How does a binder grip a surface where acidic side chains crowd around patches of leucine and valine? Covering the hydrophobic patches is generally favorable, but any carboxylate that loses its water along the way needs a new partner. That is the problem posed by this site of helices and loops on a HEPN domain-containing protein from Sulfobacillus thermosulfidooxidans.

Target sequence: MRERFSMNDPVKMWRAYAQEDLDVARHAVSVGWLNSACFHAQQCGEKWLKALLTYYGQPVPRSHDLDYLADLVEPFAKNVGDIREATLVLTEYAVSSRYPSPLEIDVDEAAQAVSYAQQIQEWAEVHLARSAD

The binder is a 120-residue nanobody, with three variable loops (CDR1 to CDR3) on a framework.

Starting sequence: DVQLVESGGGLVQPGGSLRLSCAASGDISGIYRMGWYRQAPGKQRELVATISSSDRTLYADSVKGRFTISRDNAKNTVYLQMNSLRPEDTAVYYCNAMKRLDDENIALYWGQGTLVTVSS

Predicted structure:
Amino acid sequence: MRERFSMNDPVKMWRAYAQEDLDVARHAVSVGWLNSACFHAQQCGEKWLKALLTYYGQPVPRSHDLDYLADLVEPFAKNVGDIREATLVLTEYAVSSRYPSPLEIDVDEAAQAVSYAQQIQEWAEVHLARSAD
Amino acid sequence: DVQLVESGGGLVQPGGSLRLSCAASGDISGIYRMGWYRQAPGKQRELVATISSSDRTLYADSVKGRFTISRDNAKNTVYLQMNSLRPEDTAVYYCNAMKRLDDENIALYWGQGTLVTVSS
């Protein structure tokens, strides 16, 4: 029997999708799909920030700019500075380039992108867990 | 439709200083963040510093206290002041810019790079 999801829990949906992106990013690093790893790392961070906006009852913009999303979360969350480097770097991977990049992504950069996504996830989970107290 | 031109690179002794410039031209409306990356031969690229249109800055730990990013909006130019240079700062330095295309989409542009060599 399939488990049913609550239609009234959009925060849970954002969290599930973000975790899926992190899992895909980790696998992509392991198989050498480095551009895909960075893309999914960015998506993980984006969905966690949107989960927090939803949790705080705020509008969720369609933006892919994680630094901007962090600005929107900042009035409601603590220690947003802890994820600023992650949000600034990860935003690069959701952009359209009209010109060839002179720099290629290697395995160390892709692994760092996954680490940034994990940092955002761990930070966000602390904020969601605080309501249990 | 955005062109970024870096300048100011060169050879400098350890402990010296350089100032890099990155001039943006073309369809520059919508640029909201500019920054500097660097890459030494055989190494991965590294974020050095960024500055947003609201003057929020971020620096890599390896350059904090030594490098300062700033901008001149009248010239559409960002600067990287590099002080107390070390041999490990040797790299090609690339300027980039992020531009908002619409409510959802962002574009990223890169310059061609300027070489900084820190050597006796």

All structures and binding effects described here are model predictions, and none is an experimental finding. Residues are numbered sequentially along each chain, without an antibody numbering scheme. Each mutant changes one binder residue in the current lead, the best design so far, and is compared with it.

## Mutant 1: p.Ala107Pro

If p.Ala107Pro is introduced into CDR3, binding is predicted to weaken sharply. Ala107 only grazes the target's Val95 and Ser96, yet with proline the model cannot place the binder reliably. Proline restricts backbone geometry, so it may distort a stretch whose neighboring residues lie against the target. The starting design remains the current lead.

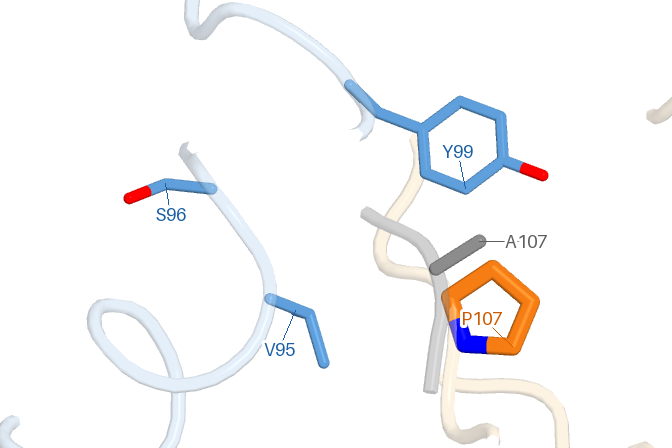
Close-up of p.Ala107Pro, with the old side chain in gray, the new one in orange, and the target's Val95, Ser96 and Tyr99 in blue. Here and below, any dashes link polar atoms that lie close in one sampled model; only those that persist from model to model count as bonds in the text.

## Mutant 2: p.Thr50Glu

Following p.Thr50Glu in CDR2, the target is expected to be bound about as well as by the current lead. Threonine just reaches the target's Leu88, whereas the longer glutamate rests against it. Elsewhere, the binder's Leu58 gains contact with target Arg84, while its Asp1 and Trp110 let go of target Tyr99 and Ser101, respectively. These changes may offset each other, and Thr50 stays.

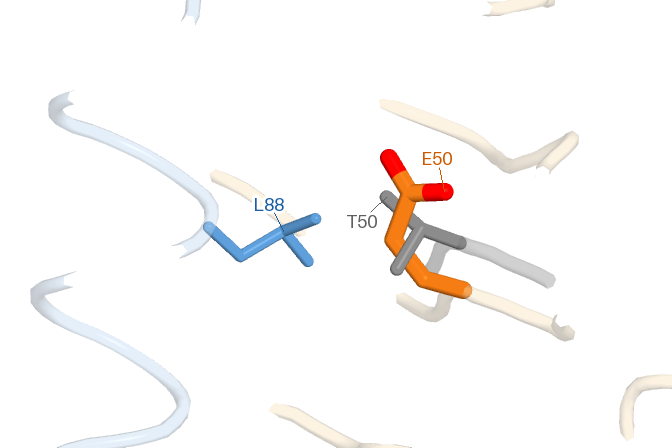
The p.Thr50Glu mutation beside the target's Leu88.

## Mutant 3: p.Ile106Phe

The CDR3 mutation p.Ile106Phe is worth a look, because it adds bulk yet hardly moves predicted binding. Ile106 lies against the target's Asp65 and Val95, and its backbone hydrogen-bonds to that of Ser96. Phenylalanine also reaches target His64, Thr91 and Ala94 but gives up the hydrogen bond, plausibly an even trade. It is not kept.

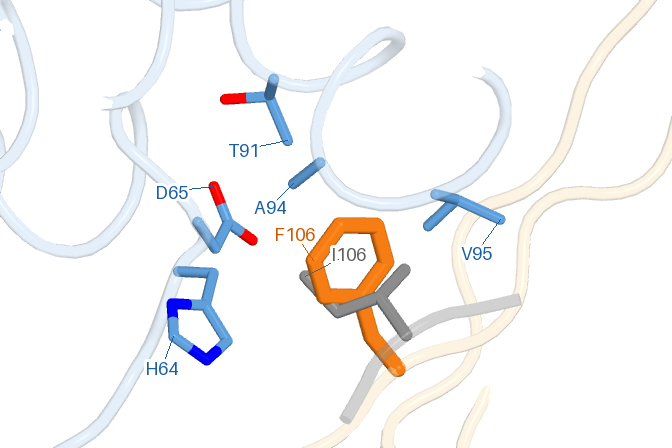
The p.Ile106Phe mutation with the target's His64, Asp65, Thr91, Ala94 and Val95.

## Mutant 4: p.Leu108Val

Per the model, binding after p.Leu108Val moves downward relative to the current lead. Either side chain at this CDR3 position touches the target's Glu92 and Val95, but with valine the binder's Ile106 loses its backbone hydrogen bond to target Ser96. Valine branches at the beta carbon, right beside the backbone, and may shift how the loop lies. Leu108 stays.

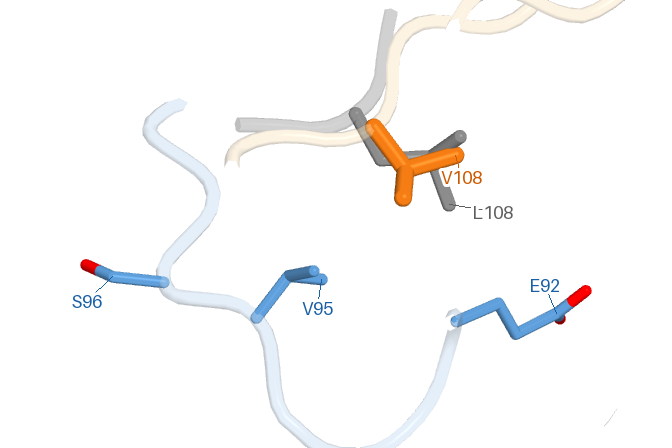
The p.Leu108Val mutation with the target's Glu92, Val95 and Ser96.

## Mutant 5: p.Arg56Leu

The CDR2 mutation p.Arg56Leu weakens predicted binding. Arg56 forms salt bridges with the target's Asp67 and Asp71, despite sitting near the like charge of target Arg84. Leucine cannot pair with carboxylates, and the model finds no dependable arrangement for the complex. The attraction to the aspartates apparently outweighs the nearby repulsion, and Arg56 is retained.

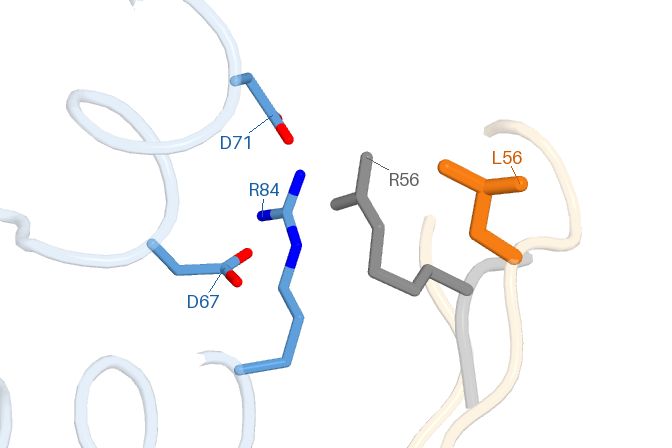
The p.Arg56Leu mutation with the target's Asp67, Asp71 and Arg84.

## Mutant 6: p.Leu101Ile

If p.Leu101Ile is introduced into CDR3, binding is predicted to stay about the same. Both isomers merely brush the target's Arg98, so moving the branch point probably has little packing to improve or spoil. The current lead is unchanged.

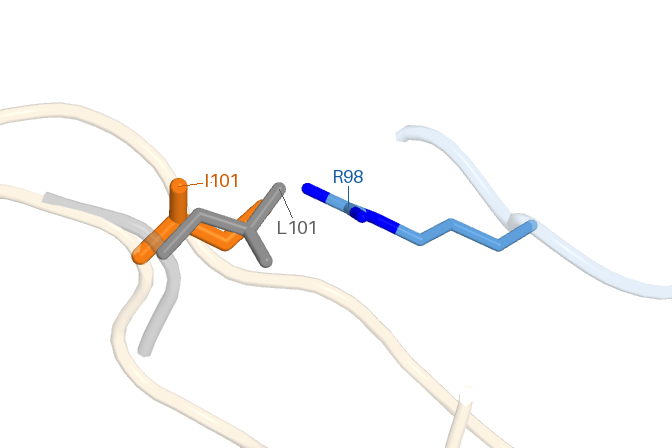
The p.Leu101Ile mutation near the target's Arg98.

## Mutant 7: p.Arg56Phe

Following p.Arg56Phe, the target is expected to be bound far worse than by the current lead. The charge that pairs with target Asp67 and Asp71 is gone, and again the binder's placement is uncertain. Neither an aliphatic nor an aromatic side chain stands in for arginine, which suggests that this spot calls for positive charge. Arg56 stays.

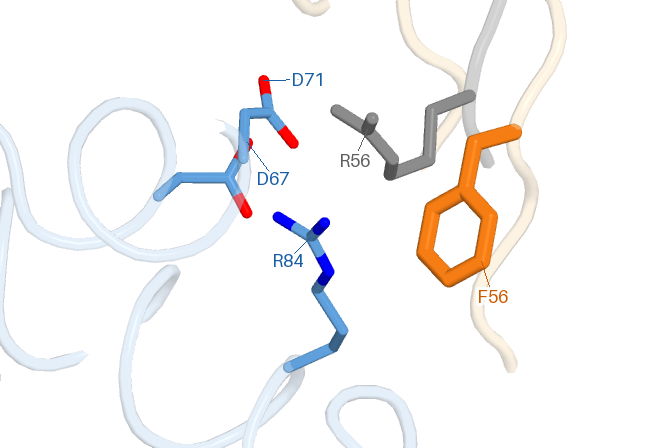
The p.Arg56Phe mutation with the target's Asp67, Asp71 and Arg84.

## Mutant 8: p.Tyr109Ile

The mutation p.Tyr109Ile deserves a look, because it removes an aromatic ring from CDR3 with little effect on predicted binding. Isoleucine leans on the target's Tyr99 as tyrosine does, and the binder's Ala107 now joins in. Ordinary hydrophobic contact seems sufficient here, but the mutation is not carried forward.

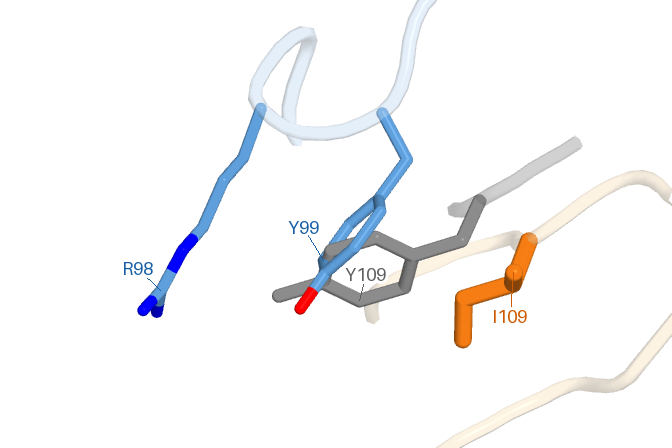
The p.Tyr109Ile mutation with the target's Arg98 and Tyr99.

## Mutant 9: p.Ile106Met

Per the model, binding after p.Ile106Met moves upward relative to the current lead. Methionine keeps the contacts with target Asp65 and Val95, adds His64 and, unlike phenylalanine, preserves the backbone hydrogen bond to Ser96. A flexible, unbranched chain may extend along the surface without displacing the loop.

Other contacts shift too: for example, the binder's Leu47 meets target Val89, and its Met98 moves from target Thr91 to Val95. This mutant becomes the current lead.

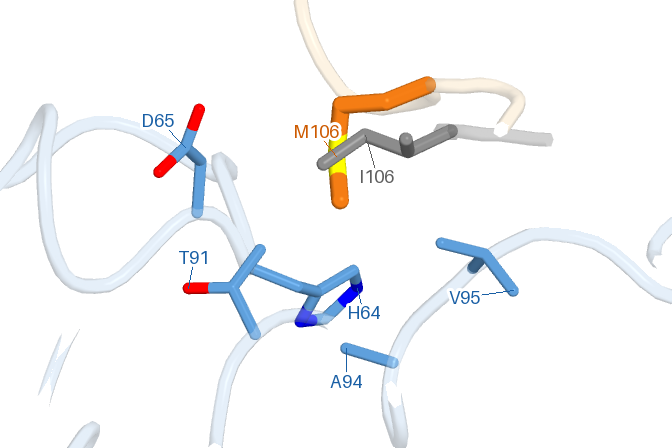
The p.Ile106Met mutation with the target's His64, Asp65, Thr91, Ala94 and Val95.

## Mutant 10: p.Leu108Pro

The mutation p.Leu108Pro greatly weakens predicted binding. Proline still touches the target's Val95 but exchanges Glu92 for Tyr99, while the binder's Arg100 picks up target Tyr68. That reshuffling hardly explains so large a loss. More likely, proline's rigid ring and missing amide hydrogen suit this stretch of CDR3 poorly, as at position 107. Leu108 stays.

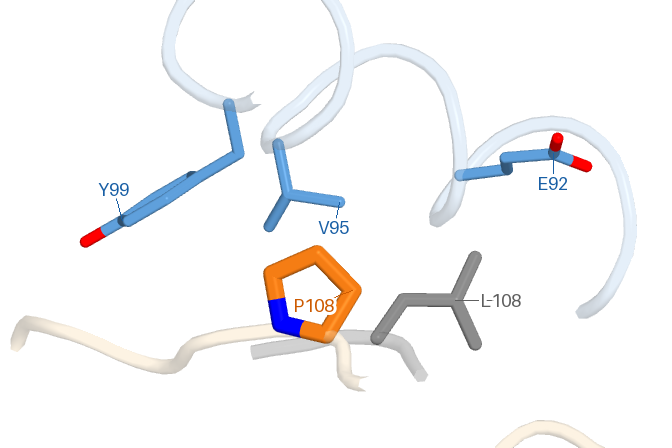
The p.Leu108Pro mutation with the target's Glu92, Val95 and Tyr99.

## Mutant 11: p.Met98Leu

If p.Met98Leu is introduced at the base of CDR3, binding is predicted to improve. Where methionine touches the target's Val95, leucine settles against Thr91 and Glu92, and the binder's Tyr37 gains packing with target Glu92 and Leu103.

In CDR1, Tyr32 loses its hydrogen bond to target Asp65, and Arg33 trades salt bridges with target Asp65 and Asp67 for a hydrogen bond to the backbone of target Leu88. The less flexible leucine may fit the helix well enough to outweigh these losses. The mutation joins p.Ile106Met in the current lead.

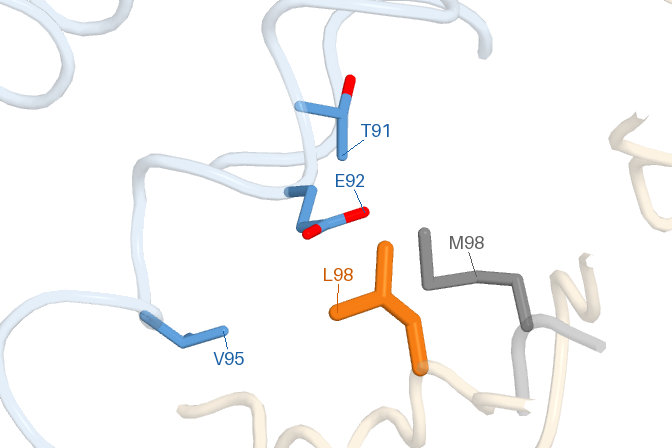
The p.Met98Leu mutation with the target's Thr91, Glu92 and Val95.

## Mutant 12: p.Leu58Tyr

Following p.Leu58Tyr in CDR2, the target is expected to be bound better than by the current lead. Leu58 at this stage contacts only the target's Glu85. Tyrosine spreads across Arg84, Glu85 and Leu88 and hydrogen-bonds to Glu85, so a ring with a polar tip appears to suit this partly charged, partly greasy helix.

The binder's Tyr32 and Arg33 also recover their bonds to the target's aspartates, while the recently gained Tyr37 packing and the Arg33 bond to target Leu88 disappear. This mutant becomes the current lead.

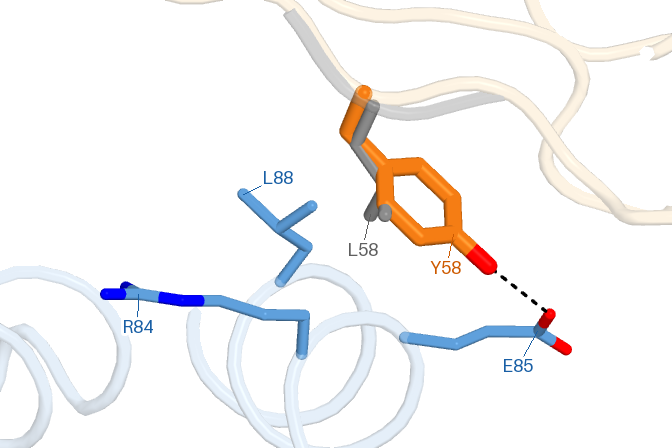
The p.Leu58Tyr mutation, with the old binder laid onto the new pose, beside the target's Arg84, Glu85 and Leu88.

## Mutant 13: p.Asp55Gly

The CDR2 mutation p.Asp55Gly is worth a look, because it removes a negative charge without appreciably moving predicted binding. Shedding an acid might seem helpful against an acidic site, but neither aspartate nor glycine makes lasting contact with the target here. Where a charge sits probably matters more than the total. Asp55 stays.

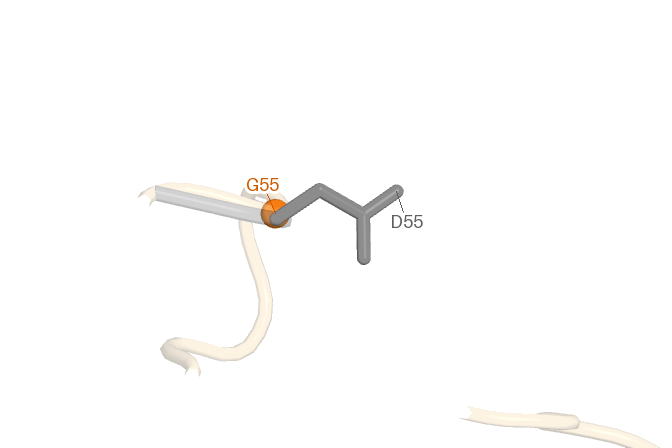
The p.Asp55Gly mutation, with no target residue close enough to draw.

## Mutant 14: p.Met106Gln

Per the model, binding after p.Met106Gln moves neither clearly up nor down. In the current lead, Met106 contacts the target's His64, Asp65, Thr91 and Ala94. Glutamine rests on Val95 instead and keeps the backbone hydrogen bond to Ser96, while the binder's Leu108 gains backbone hydrogen bonds to target Ser96 and Arg98. Better backbone pairing may compensate for lost packing. Met106 is retained.

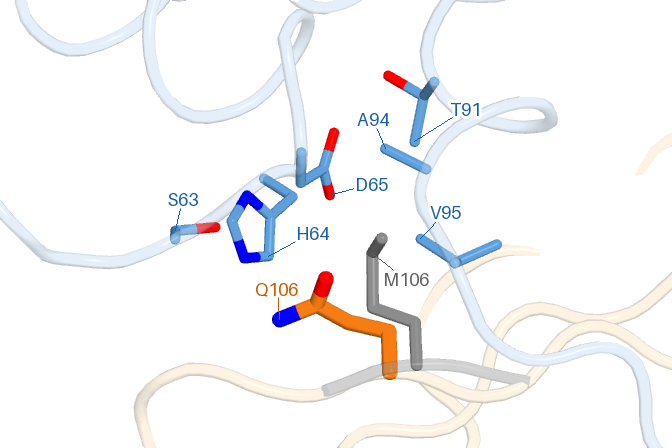
The p.Met106Gln mutation with the target's Ser63, His64, Asp65, Thr91, Ala94 and Val95.

## Mutant 15: p.Ser52Asn

The CDR2 mutation p.Ser52Asn leaves predicted binding essentially unchanged. Neither side chain engages the target consistently, so the new amide presumably has no partner across the interface. The current lead stands.

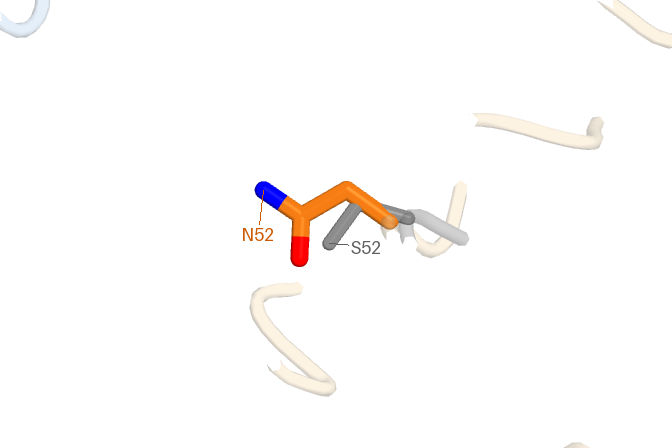
The p.Ser52Asn mutation, with no target residue near enough to show.

## Mutant 16: p.Arg33Tyr

If p.Arg33Tyr is introduced into CDR1, binding is predicted to weaken severely. Arg33 forms salt bridges with the target's Asp65 and Asp67 and lies against Asp67 and Leu88. Tyrosine keeps only the Leu88 contact. Farther away, the binder's Glu104 loses its hydrogen bond to target His64, and its Trp110 leaves target Leu103. Lost charge pairing is the likely main cause, and Arg33 stays.

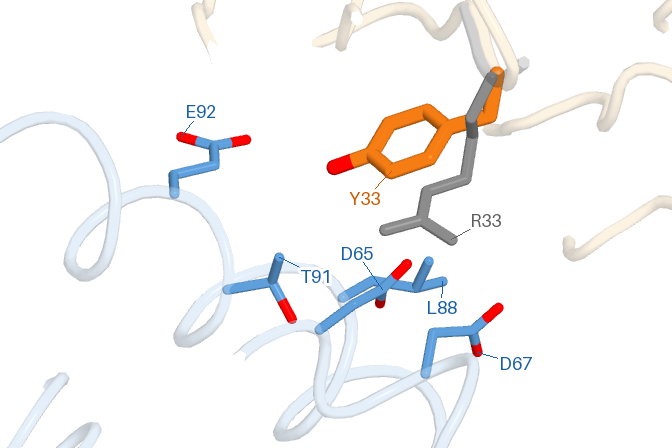
The p.Arg33Tyr mutation with the target's Asp65, Asp67, Leu88, Thr91 and Glu92.

## Mutant 17: p.Leu108Ile

Following p.Leu108Ile, the target is expected to be bound worse than by the current lead. Contacts with target Glu92 and Val95 persist, and the framework even gains some elsewhere, but the binder's Met106 loses its contact with target Ala94 and its backbone bond to Ser96. The resemblance to valine suggests that beta branching unsettles the loop. The lost bond alone may not explain it, since p.Ile106Phe gives up that bond without a clear penalty. Leu108 stays.

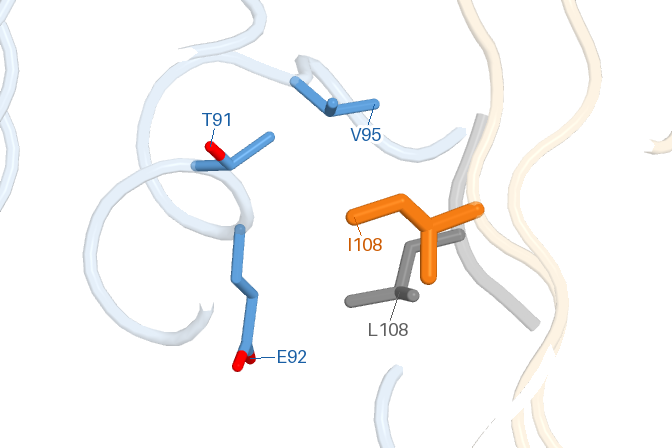
The p.Leu108Ile mutation with the target's Thr91, Glu92 and Val95.

## Mutant 18: p.Arg33His

The mutation p.Arg33His merits a look, because it impairs predicted binding although both residues are classed as basic. Histidine is shorter and mostly uncharged at neutral pH. It only skims the target's Asp67 and Leu88, and the salt bridges to Asp65 and Asp67 vanish, suggesting a need for both reach and charge. The mutation is not kept.

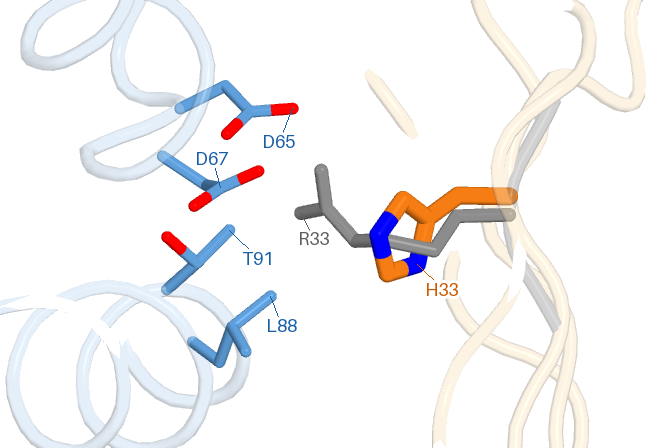
The p.Arg33His mutation with the target's Asp65, Asp67, Leu88 and Thr91.

## The final design and what the predictions favor

The best design overall carries p.Leu58Tyr + p.Met98Leu + p.Ile106Met. It is predicted to bind far better than the starting nanobody, and its interface is modelled with confidence.

Final sequence: DVQLVESGGGLVQPGGSLRLSCAASGDISGIYRMGWYRQAPGKQRELVATISSSDRTYYADSVKGRFTISRDNAKNTVYLQMNSLRPEDTAVYYCNALKRLDDENMALYWGQGTLVTVSS

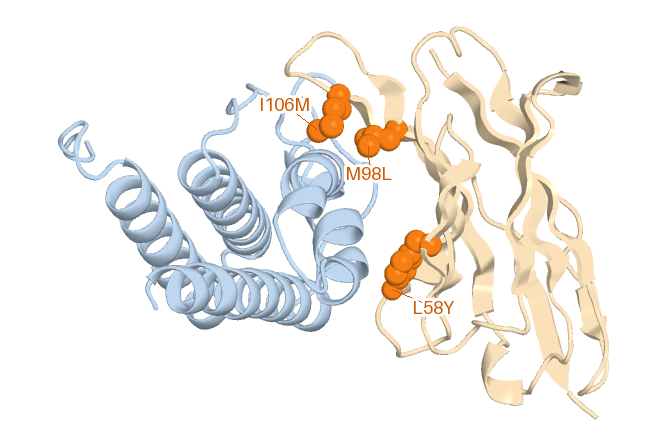
The whole final complex, with the target in pale blue, the binder in pale orange and the side chains that differ from the start as orange spheres.

The predictions favor a binder that meets the target's Asp65, Asp67 and Asp71 with long, positively charged side chains, here Arg33 and Arg56. Along the target helix from Arg84 to Glu92, they prefer tyrosine at binder position 58, for packing plus a hydrogen bond, and leucine at 98. Leu98 is not among the final design's main contacts, so its benefit may be indirect. The framework's Tyr37, Arg45, Leu47 and Trp110 also touch the target, though no mutant tests them.

In CDR3, the model favors a backbone paired with target Ser96, a flexible, unbranched residue such as methionine or glutamine at 106, and leucine at 108. The substitutions tried at binder positions 50, 52, 55, 101 and 109 make little predicted difference. The changes to avoid, by these predictions, are proline at 107 or 108, beta branching at 108, and uncharged replacements for Arg33 or Arg56.